Client: The target is cytidine deaminase from Alphaproteobacteria: MTEEELVAMARDAALKAYAPYSNFHVGCAIESDNGEVVTGANMENACYRLGICAEQSALTTAQHRFGIDKVRRIAVAGGLRRDGHLAGTEVCTPCGGCRQAMLEAAHVSGADIEIICAGAAGPFTRHLISELLPHGFGPDNLEG

The starting antibody Fv, with heavy (HC) and light (LC) chains each numbered sequentially, is: VH: EVQLQESGTELVKPGASVKISCKASGYTFASYGMHWVKQRPEQGLEWIGYIYPGLGFIKYNEKFKVKATLTADQSSSTAYMQLNSLTSEDSAVYFCKRQGFSSREGEYWGQGTTLTVSS VL: DIELTQSPSSLSASLGGKVTITCKASQDIKNNLGWYQHKPGKGPRLLIHYASKLAPGIPSRFRGSGSGRDYSFSISNLEGGDIATYYCLQYFSGQTFGGGTKLEIK

Predicted complex (target, then binder):
């Protein structure tokens, strides 16, 4: 699967988000080490603590479908929904909680994970999850 | 600092078994994968497999799935590799390696265990 | 299994020179490739991860590049301390080392 195809799947998934409060729709596509792909989208809630990001939605599906130890690439895309399409050019990046969830998948799999971030259109940015969370909550923080 | 201390040099007879240890310190043992690598001069480096102690995931290189058994003891922070039915082809240096993502964290290697299988 | 074909198997070069080593994978490994330095009596040392990213503390005269199936590694301004065997490693699916390249400096 090409990078462009994976981002397109994330953009399509974003259109299935439940985002009535912000209208900011986020989709996520996760590719396994054998090319299987699952998707997720954000689900907002009036109680913001109960909202679920697209990345966590997709990761739970990945665990069910093939196991998070097989995750290799993740695309995240988002934008405002307008006339049935995503709009805007701002690149959507994972929040800190979602970065931590993806970092655990990297540790379990024994391999770093490429994160591709996109907006509704335009160029992508590319990161390793280890680069996006340089000072995040790590395994050593559980000692105590 | 992260340290991996392997068991010492082993001299064993063909057909026997050996259990090599890798004692970890300086990090949360349960939260990182431990890999095993075989080194022979003519064959170079070969990946044997890994164990993720906290979740009990174990993966083997298919070539070693019958030869090697990986275990871990969280209470002693020690990973183990048992090698069975030893032959001269099992004579090698065996390294344990704690996985790491090099952008922030280095990999950490044990000092190596030299195994010699001879009659 | 993913195979890595590493070339050449040995090299000889002069101090201050430059060498290039290649590694070809049997399939697209999506930049999941590292380069290691191995000296006798020591454990391997990671130099490059994710095809082109320097490991912590590794000088920029070590360089990796490539994508898909085809990867290259170079050392510029060769020093005596660079005498070693160099390996590529794929970690996309399982892990596989290349056959190694012995570097000698004259």
């Amino acid at each position: 699967m090409t990078e462009e195809e994976l981002v397109a799947m994330a953009r399509d998934a974003a259109l299935k988000a439940y985002a009535p409060y912000s209208n900011f729709h986020v989709g996520c596509a996760i590719e396994s080490d054998n090319g299987e792909v699952v998707t997720g989208a954000n689900m907002e809630n009036a109680c913001y603590r109960l909202g679920i990001c697209a990345e966590q939605s997709a990761l739970t599906t990945a665990q069910h479908r093939f196991g998070i130890d097989k995750v290799r690439r993740i695309a995240v895309a988002g934008g405002l929904r307008r006339d049935g399409h995503l709009a805007g050019t701002e690149v959507c990046t994972p929040c800190g909680g979602c970065r931590q969830a993806m970092l655990e998948a990297a540790h379990v799999s024994g391999a770093d994970i490429e994160i591709i971030c996109a907006g509704a259109a335009g160029p992508f940015t590319r990161h390793l999850i280890s680069e996006l969370l340089p000072h995040g909550f790590g395994p050593d923080n559980l000692e105590g | 600092e992260v340290q991996l201390q392997e068991s010492g040099t082993e001299l064993v007879k063909p057909g026997a078994s050996v259990k090599i240890s890798c004692k970890a310190s300086g990090y949360t043992f349960a939260s990182y994968g431990m890999h095993w690598v075989k080194q022979r001069p003519e064959q170079g480096l070969e990946w044997i497999g890994y164990i993720y102690p906290g979740l009990g995931f174990i993966k083997y290189n298919e070539k070693f799935k019958v030869k090697a058994t990986l275990t871990a003891d969280q209470s002693s922070s020690t990973a183990y590799m048992q090698l069975n039915s030893l032959t001269s082809e099992d004579s090698a240096v065996y390294f344990c390696k704690r996985q790491g993502f090099s952008s922030r964290e280095g990999e950490y290697w044990g000092q190596g265990t030299t195994l010699t299988v001879s009659s | 299994d993913i195979e890595l074909t590493q070339s050449p198997s040995s090299l000889s070069a002069s101090l201050g020179g430059k060498v290039t080593i290649t590694c070809k994978a049997s399939q697209d490994i999506k930049n999941n490739l590292g380069w290691y330095q191995h000296k006798p009596g020591k454990g391997p040392r990671l130099l490059i991860h994710y095809a082109s990213k320097l490991a912590p503390g590794i000088p920029s005269r070590f360089r990796g590049s490539g994508s898909g199936r085809d990867y290259s590694f170079s050392i510029s301004n060769l020093e005596g301390g660079d005498i070693a065997t160099y390996y590529c490693l794929q970690y996309f699916s399982g892990q596989t080392f290349g056959g190694g390249t012995k570097l000698e400096i004259k």

Consultant: All structures and binding effects here are computed predictions that only experiments could confirm.

Client: What's the predicted effect of HC Leu55Phe and Gln99Thr on binding?

Consultant: Negative, strongly so. In the starting design, our template, HC Leu55 rests against target Val108 and HC Gln99 hydrogen-bonds to the target's His107 backbone. The variant has no reliably modelled placement. Threonine may be too short for that bond, but either swap could be responsible.

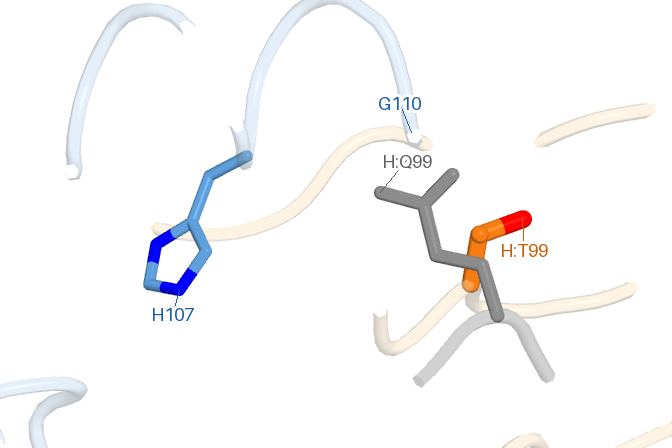
HC Gln99Thr near target His107 and Gly110, with the old side chain gray, the new one orange and target residues blue. Dashes in these pictures mark polar contacts in a single prediction; a bond that most other predictions lack is treated as absent in the text.

Client: With HC Tyr52His, HC Phe101Leu and LC Lys53Arg, would binding get stronger?

Consultant: Yes, it is predicted to strengthen. HC residue 52 trades target Val108 for His107. HC Leu101 keeps most of phenylalanine's contacts and adds a backbone hydrogen bond to target Ser130, suggesting a smaller hydrophobic group suffices. LC Arg53 preserves the salt bridge to target Glu131. This variant becomes the template.

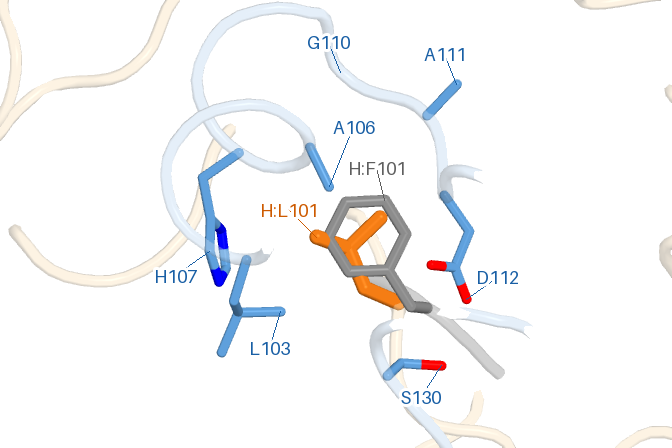
HC Phe101Leu among target Ala106, His107, Asp112 and Ser130.

Client: Is a variant with HC Ser31Thr, Ser102His and Ser103Arg plus LC Tyr50Arg better, worse or the same as the template?

Consultant: Worse, by prediction. LC Arg50 loses tyrosine's hydrogen bond and packing with target Glu114, and the binder shifts. HC Thr31 gains contacts with target His107 and Pro139, but the enlarged HC residues 102 and 103 find little to hold.

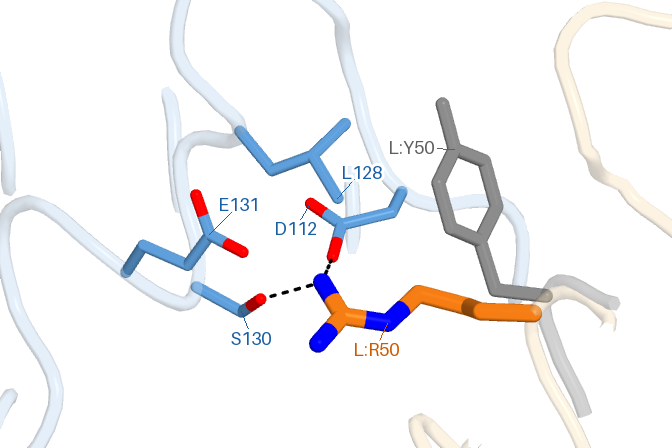
LC Tyr50Arg near target Leu128, with the template overlaid on the new pose.

Client: Predict the consequence of HC His35Tyr, Tyr50Val, Leu101Arg and Ser103Tyr for target engagement.

Consultant: Probably much weaker engagement, with no dependable complex to inspect. In the template, HC His35 and Tyr50 hydrogen-bond to the target backbone at Gly110 and His107, while HC Ser103 only grazes the surface. Valine's side chain cannot form such a bond, and arginine may fit poorly where leucine packs.

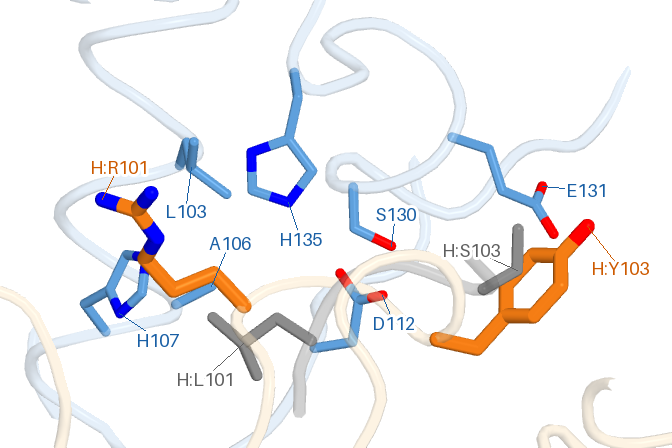
HC Leu101Arg and Ser103Tyr overlaid on the template pose, near target His107, Ser130 and Glu131.

Client: What's the expected effect of HC Leu101Ser and Glu105Asn?

Consultant: Sharply negative. No convincing bound arrangement emerges. HC Glu105 has no steady target contact in this template, so the likelier cause is that small, polar serine cannot replace leucine's packing against target Ala106, His107, Ala111 and Asp112.

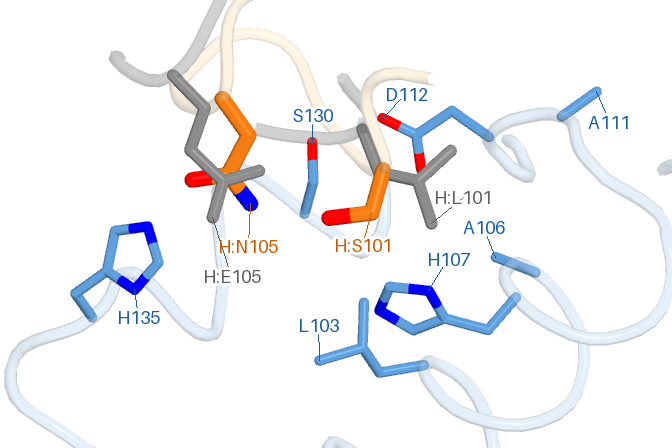
HC Leu101Ser and Glu105Asn overlaid on the template pose, near target Ala106, His107 and Asp112.

Client: Would HC Gln99Met and Ser102Gly strengthen binding?

Consultant: Yes, in the model. HC Met99 lies against target Gly110 as glutamine does, and HC residue 102 still only brushes the target. The binder shifts, however: HC His35 and Tyr50 engage target Ser109, and HC His52 moves to target Val108. Glycine's flexibility may allow this, though the swapped residues' own contacts explain little. Both swaps join the template.

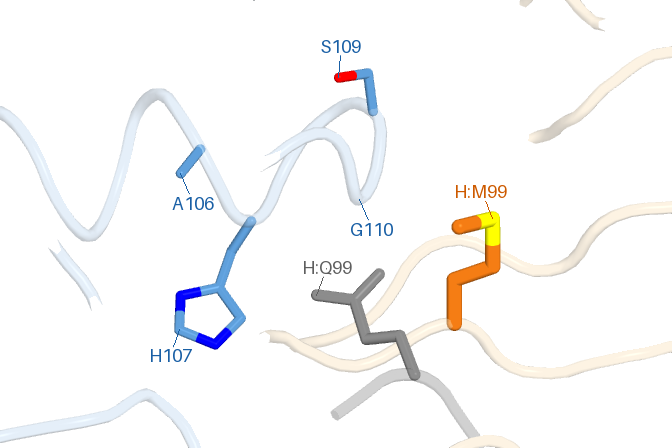
HC Gln99Met beside target His107, Ser109 and Gly110.

Client: How does HC Glu105Asp with LC Arg53Trp and Phe92Ala compare with the template?

Consultant: It is predicted to be far worse, without a trustworthy placement. Tryptophan cannot keep the salt bridge to target Glu131, and alanine lacks the ring that covers target Asp33 and Arg72. HC Glu105 now hydrogen-bonds to target His107, which the shorter aspartate might not reach.

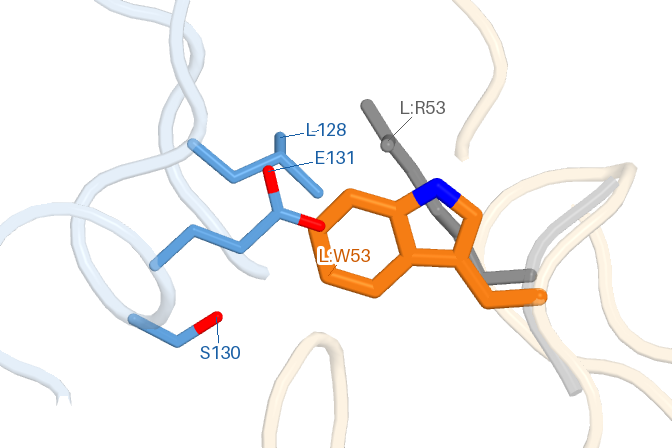
LC Arg53Trp overlaid on the template pose, near target Leu128 and Glu131.

Client: What do you predict for HC Gly100Phe and Glu107Asp with LC Asn32Phe and Tyr91Asp?

Consultant: Probably stronger engagement. LC Asn32 hardly reaches the target, whereas phenylalanine lies across target Arg72, Ile113 and Glu114, plausibly using their nonpolar portions. LC Asp91 exchanges packing on target Ala111 for a backbone hydrogen bond to Arg72 as the binder shifts. Neither new HC residue makes steady contact. No swap's contribution is isolated, and all four enter the template.

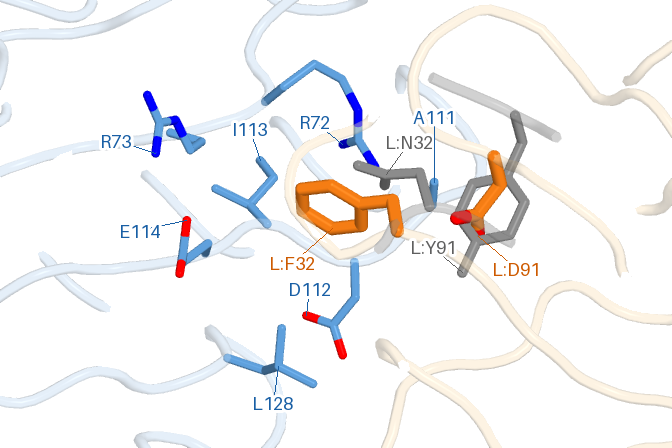
LC Asn32Phe and Tyr91Asp near target Arg72, Ala111, Ile113 and Glu114.

Client: What's the computed effect of HC His35Phe and Tyr50Trp?

Consultant: Negative. Both new rings still touch the target, but the hydrogen bonds to its Gly110 and His107 backbone disappear. Tryptophan's added contact with target Val108 apparently cannot compensate, suggesting this stretch needs well-placed polar partners.

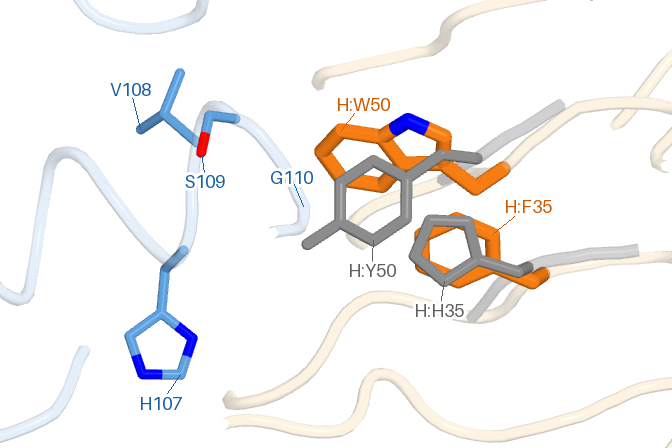
HC Tyr50Trp and His35Phe along target His107 to Gly110.

Client: If the binder carried LC His49Phe and Phe92Asp, would it bind more tightly?

Consultant: No, binding is expected to weaken. LC Asp92 gains a salt bridge to target Arg72 but gives up the ring's packing there and on target Asp33. LC Phe49, in the framework, gains contact with target Leu128. The lost packing may outweigh both gains.

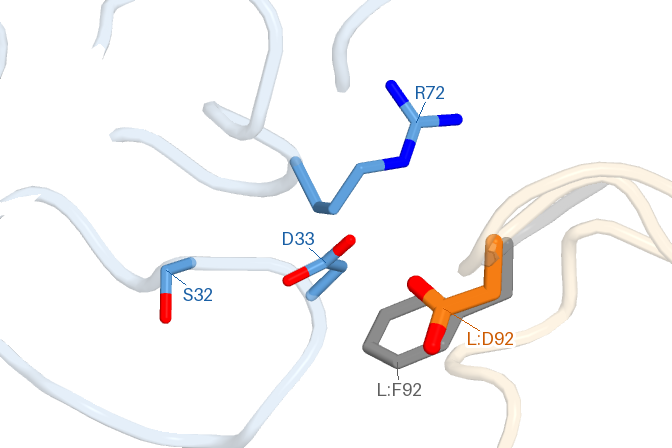
LC Phe92Asp beside target Asp33 and Arg72.

Client: Is HC Phe57Leu and Ser103Lys with LC Asp91Pro better, worse or the same?

Consultant: Worse, as modelled. HC Leu57 keeps target Val108 but loses Asp69. LC Pro91 loses the backbone hydrogen bond to target Arg72, perhaps because proline constrains the loop. HC Lys103 reaches target Glu131, yet neighboring HC Gly102 loses the backbone bonds it now makes to target Asp112 and Ser130.

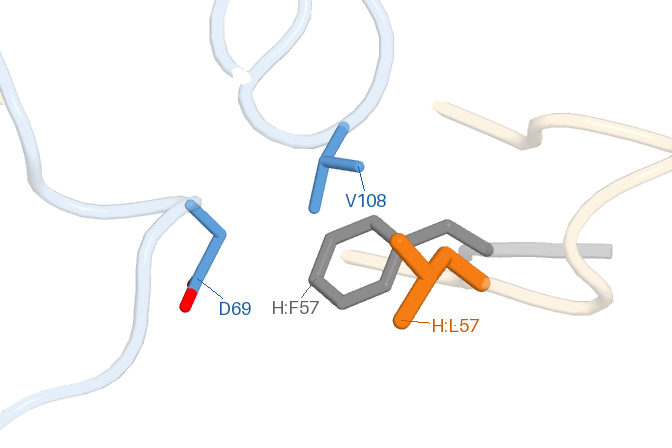
HC Phe57Leu near target Asp69 and Val108.

Client: Predict engagement with HC His52Met and Arg104Ser plus LC Phe32Asn and Arg53Lys.

Consultant: Probably far weaker. The variant's placement is uncertain, so only the template offers clues. The swaps remove the HC His52 and Arg104 side chains, which hydrogen-bond to target His107 and the Pro134 backbone, along with the LC Phe32 ring. Lysine at least retains a positive charge for target Glu131.

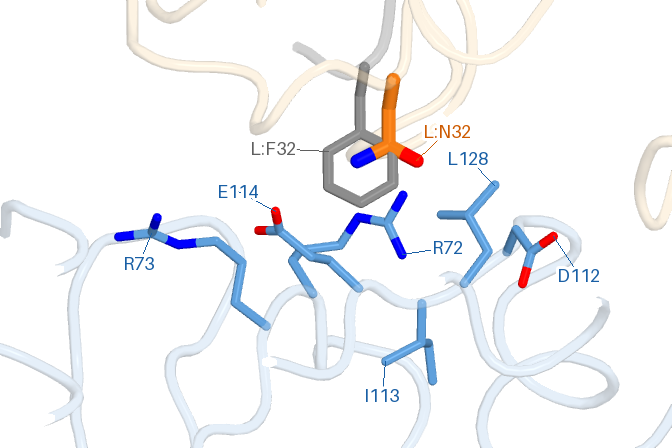
LC Phe32Asn overlaid on the template pose, near target Arg72, Ile113 and Glu114.

Client: What's the predicted effect of HC Gly102Trp and LC Phe32Gly?

Consultant: Strongly negative. HC Trp102 keeps its backbone bonds and adds packing against target Leu128 and Glu131. LC Gly32, however, loses hold of target Arg72, Ile113 and Glu114, making the missing ring the likelier cause.

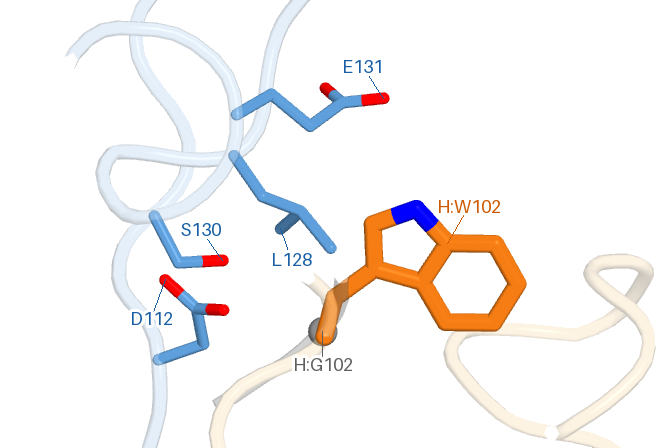
HC Gly102Trp among target Asp112, Leu128, Ser130 and Glu131.

Client: Would LC Phe32Tyr, Tyr50Arg and Ser93Asp make binding stronger?

Consultant: No, it is predicted to weaken greatly. LC Tyr32 gains hydrogen bonds to the target backbone but stops packing against Ile113 and Glu114. LC Arg50 replaces tyrosine's hydrogen bond and packing on target Glu114 with a salt bridge. LC Asp93 loses serine's hydrogen bond to target Asp33 and sets a like charge beside it, probably causing repulsion.

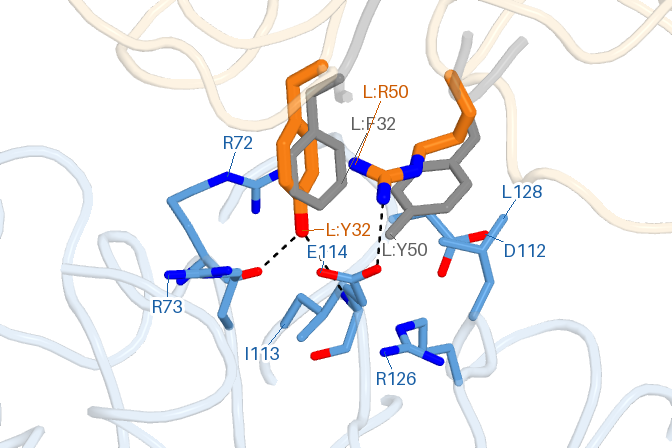
LC Phe32Tyr and Tyr50Arg near target Arg72, Glu114 and Leu128.

Client: Is LC Lys30Gly, Arg53Lys and Ser93Val better, worse or the same as the template?

Consultant: Worse, in the prediction. LC Lys53 keeps the salt bridge to target Glu131, so the other swaps look more suspect. LC Gly30 removes a like charge near target Arg73, but also the packing there and a hydrogen bond to the target's Met1 backbone. LC Val93 touches target Asp33 without serine's hydrogen bond.

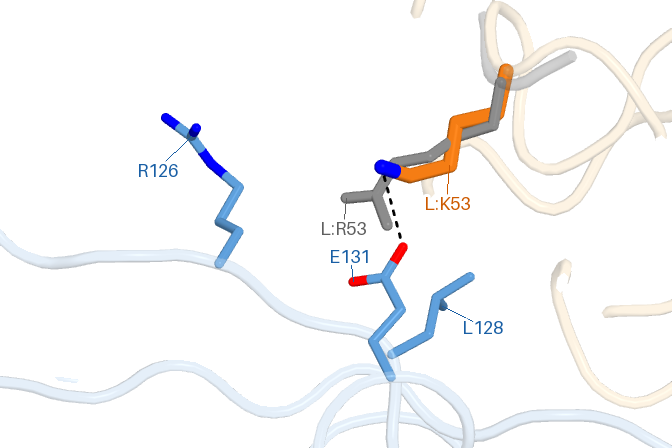
LC Arg53Lys beside target Leu128 and Glu131.

Client: Which design comes out best overall?

Consultant: The template carrying HC Tyr52His, Gln99Met, Gly100Phe, Phe101Leu, Ser102Gly and Glu107Asp, with LC Asn32Phe, Lys53Arg and Tyr91Asp. It is predicted to bind far better than the start, with a confidently modelled interface: VH: EVQLQESGTELVKPGASVKISCKASGYTFASYGMHWVKQRPEQGLEWIGYIHPGLGFIKYNEKFKVKATLTADQSSSTAYMQLNSLTSEDSAVYFCKRMFLGSREGDYWGQGTTLTVSS VL: DIELTQSPSSLSASLGGKVTITCKASQDIKNFLGWYQHKPGKGPRLLIHYASRLAPGIPSRFRGSGSGRDYSFSISNLEGGDIATYYCLQDFSGQTFGGGTKLEIK

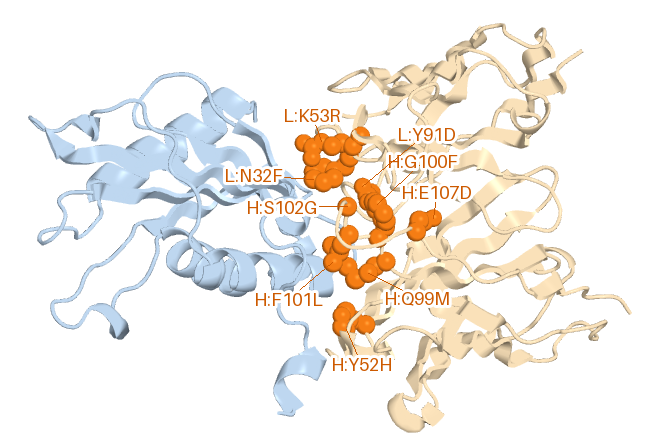
The whole final complex, with the target pale blue, the binder pale orange and side chains differing from the start as orange spheres.

Client: What does this target want from a binder?

Consultant: Around target His107 to Gly110, the predictions favor hydrogen-bonding rings at HC His35, Tyr50 and His52, supported by hydrophobic HC Leu55, Phe57, Met99 and Leu101. Nearby, the HC Gly102 backbone bonds to target Asp112 and Ser130, and HC Arg104 to the target's Pro134 backbone.

They also favor aromatic LC Phe32, Tyr50 and Phe92 over target Asp33, Arg72, Glu114 and Leu128, a positive LC residue 53 facing target Glu131, and a small hydroxyl at LC Ser93 for target Asp33.

They disfavor replacing those rings with small or charged side chains, making HC residue 101 polar, sacrificing hydrogen bonds for bulk, and placing an acid beside target Asp33. Because every variant combines swaps, these preferences for individual positions remain inferences.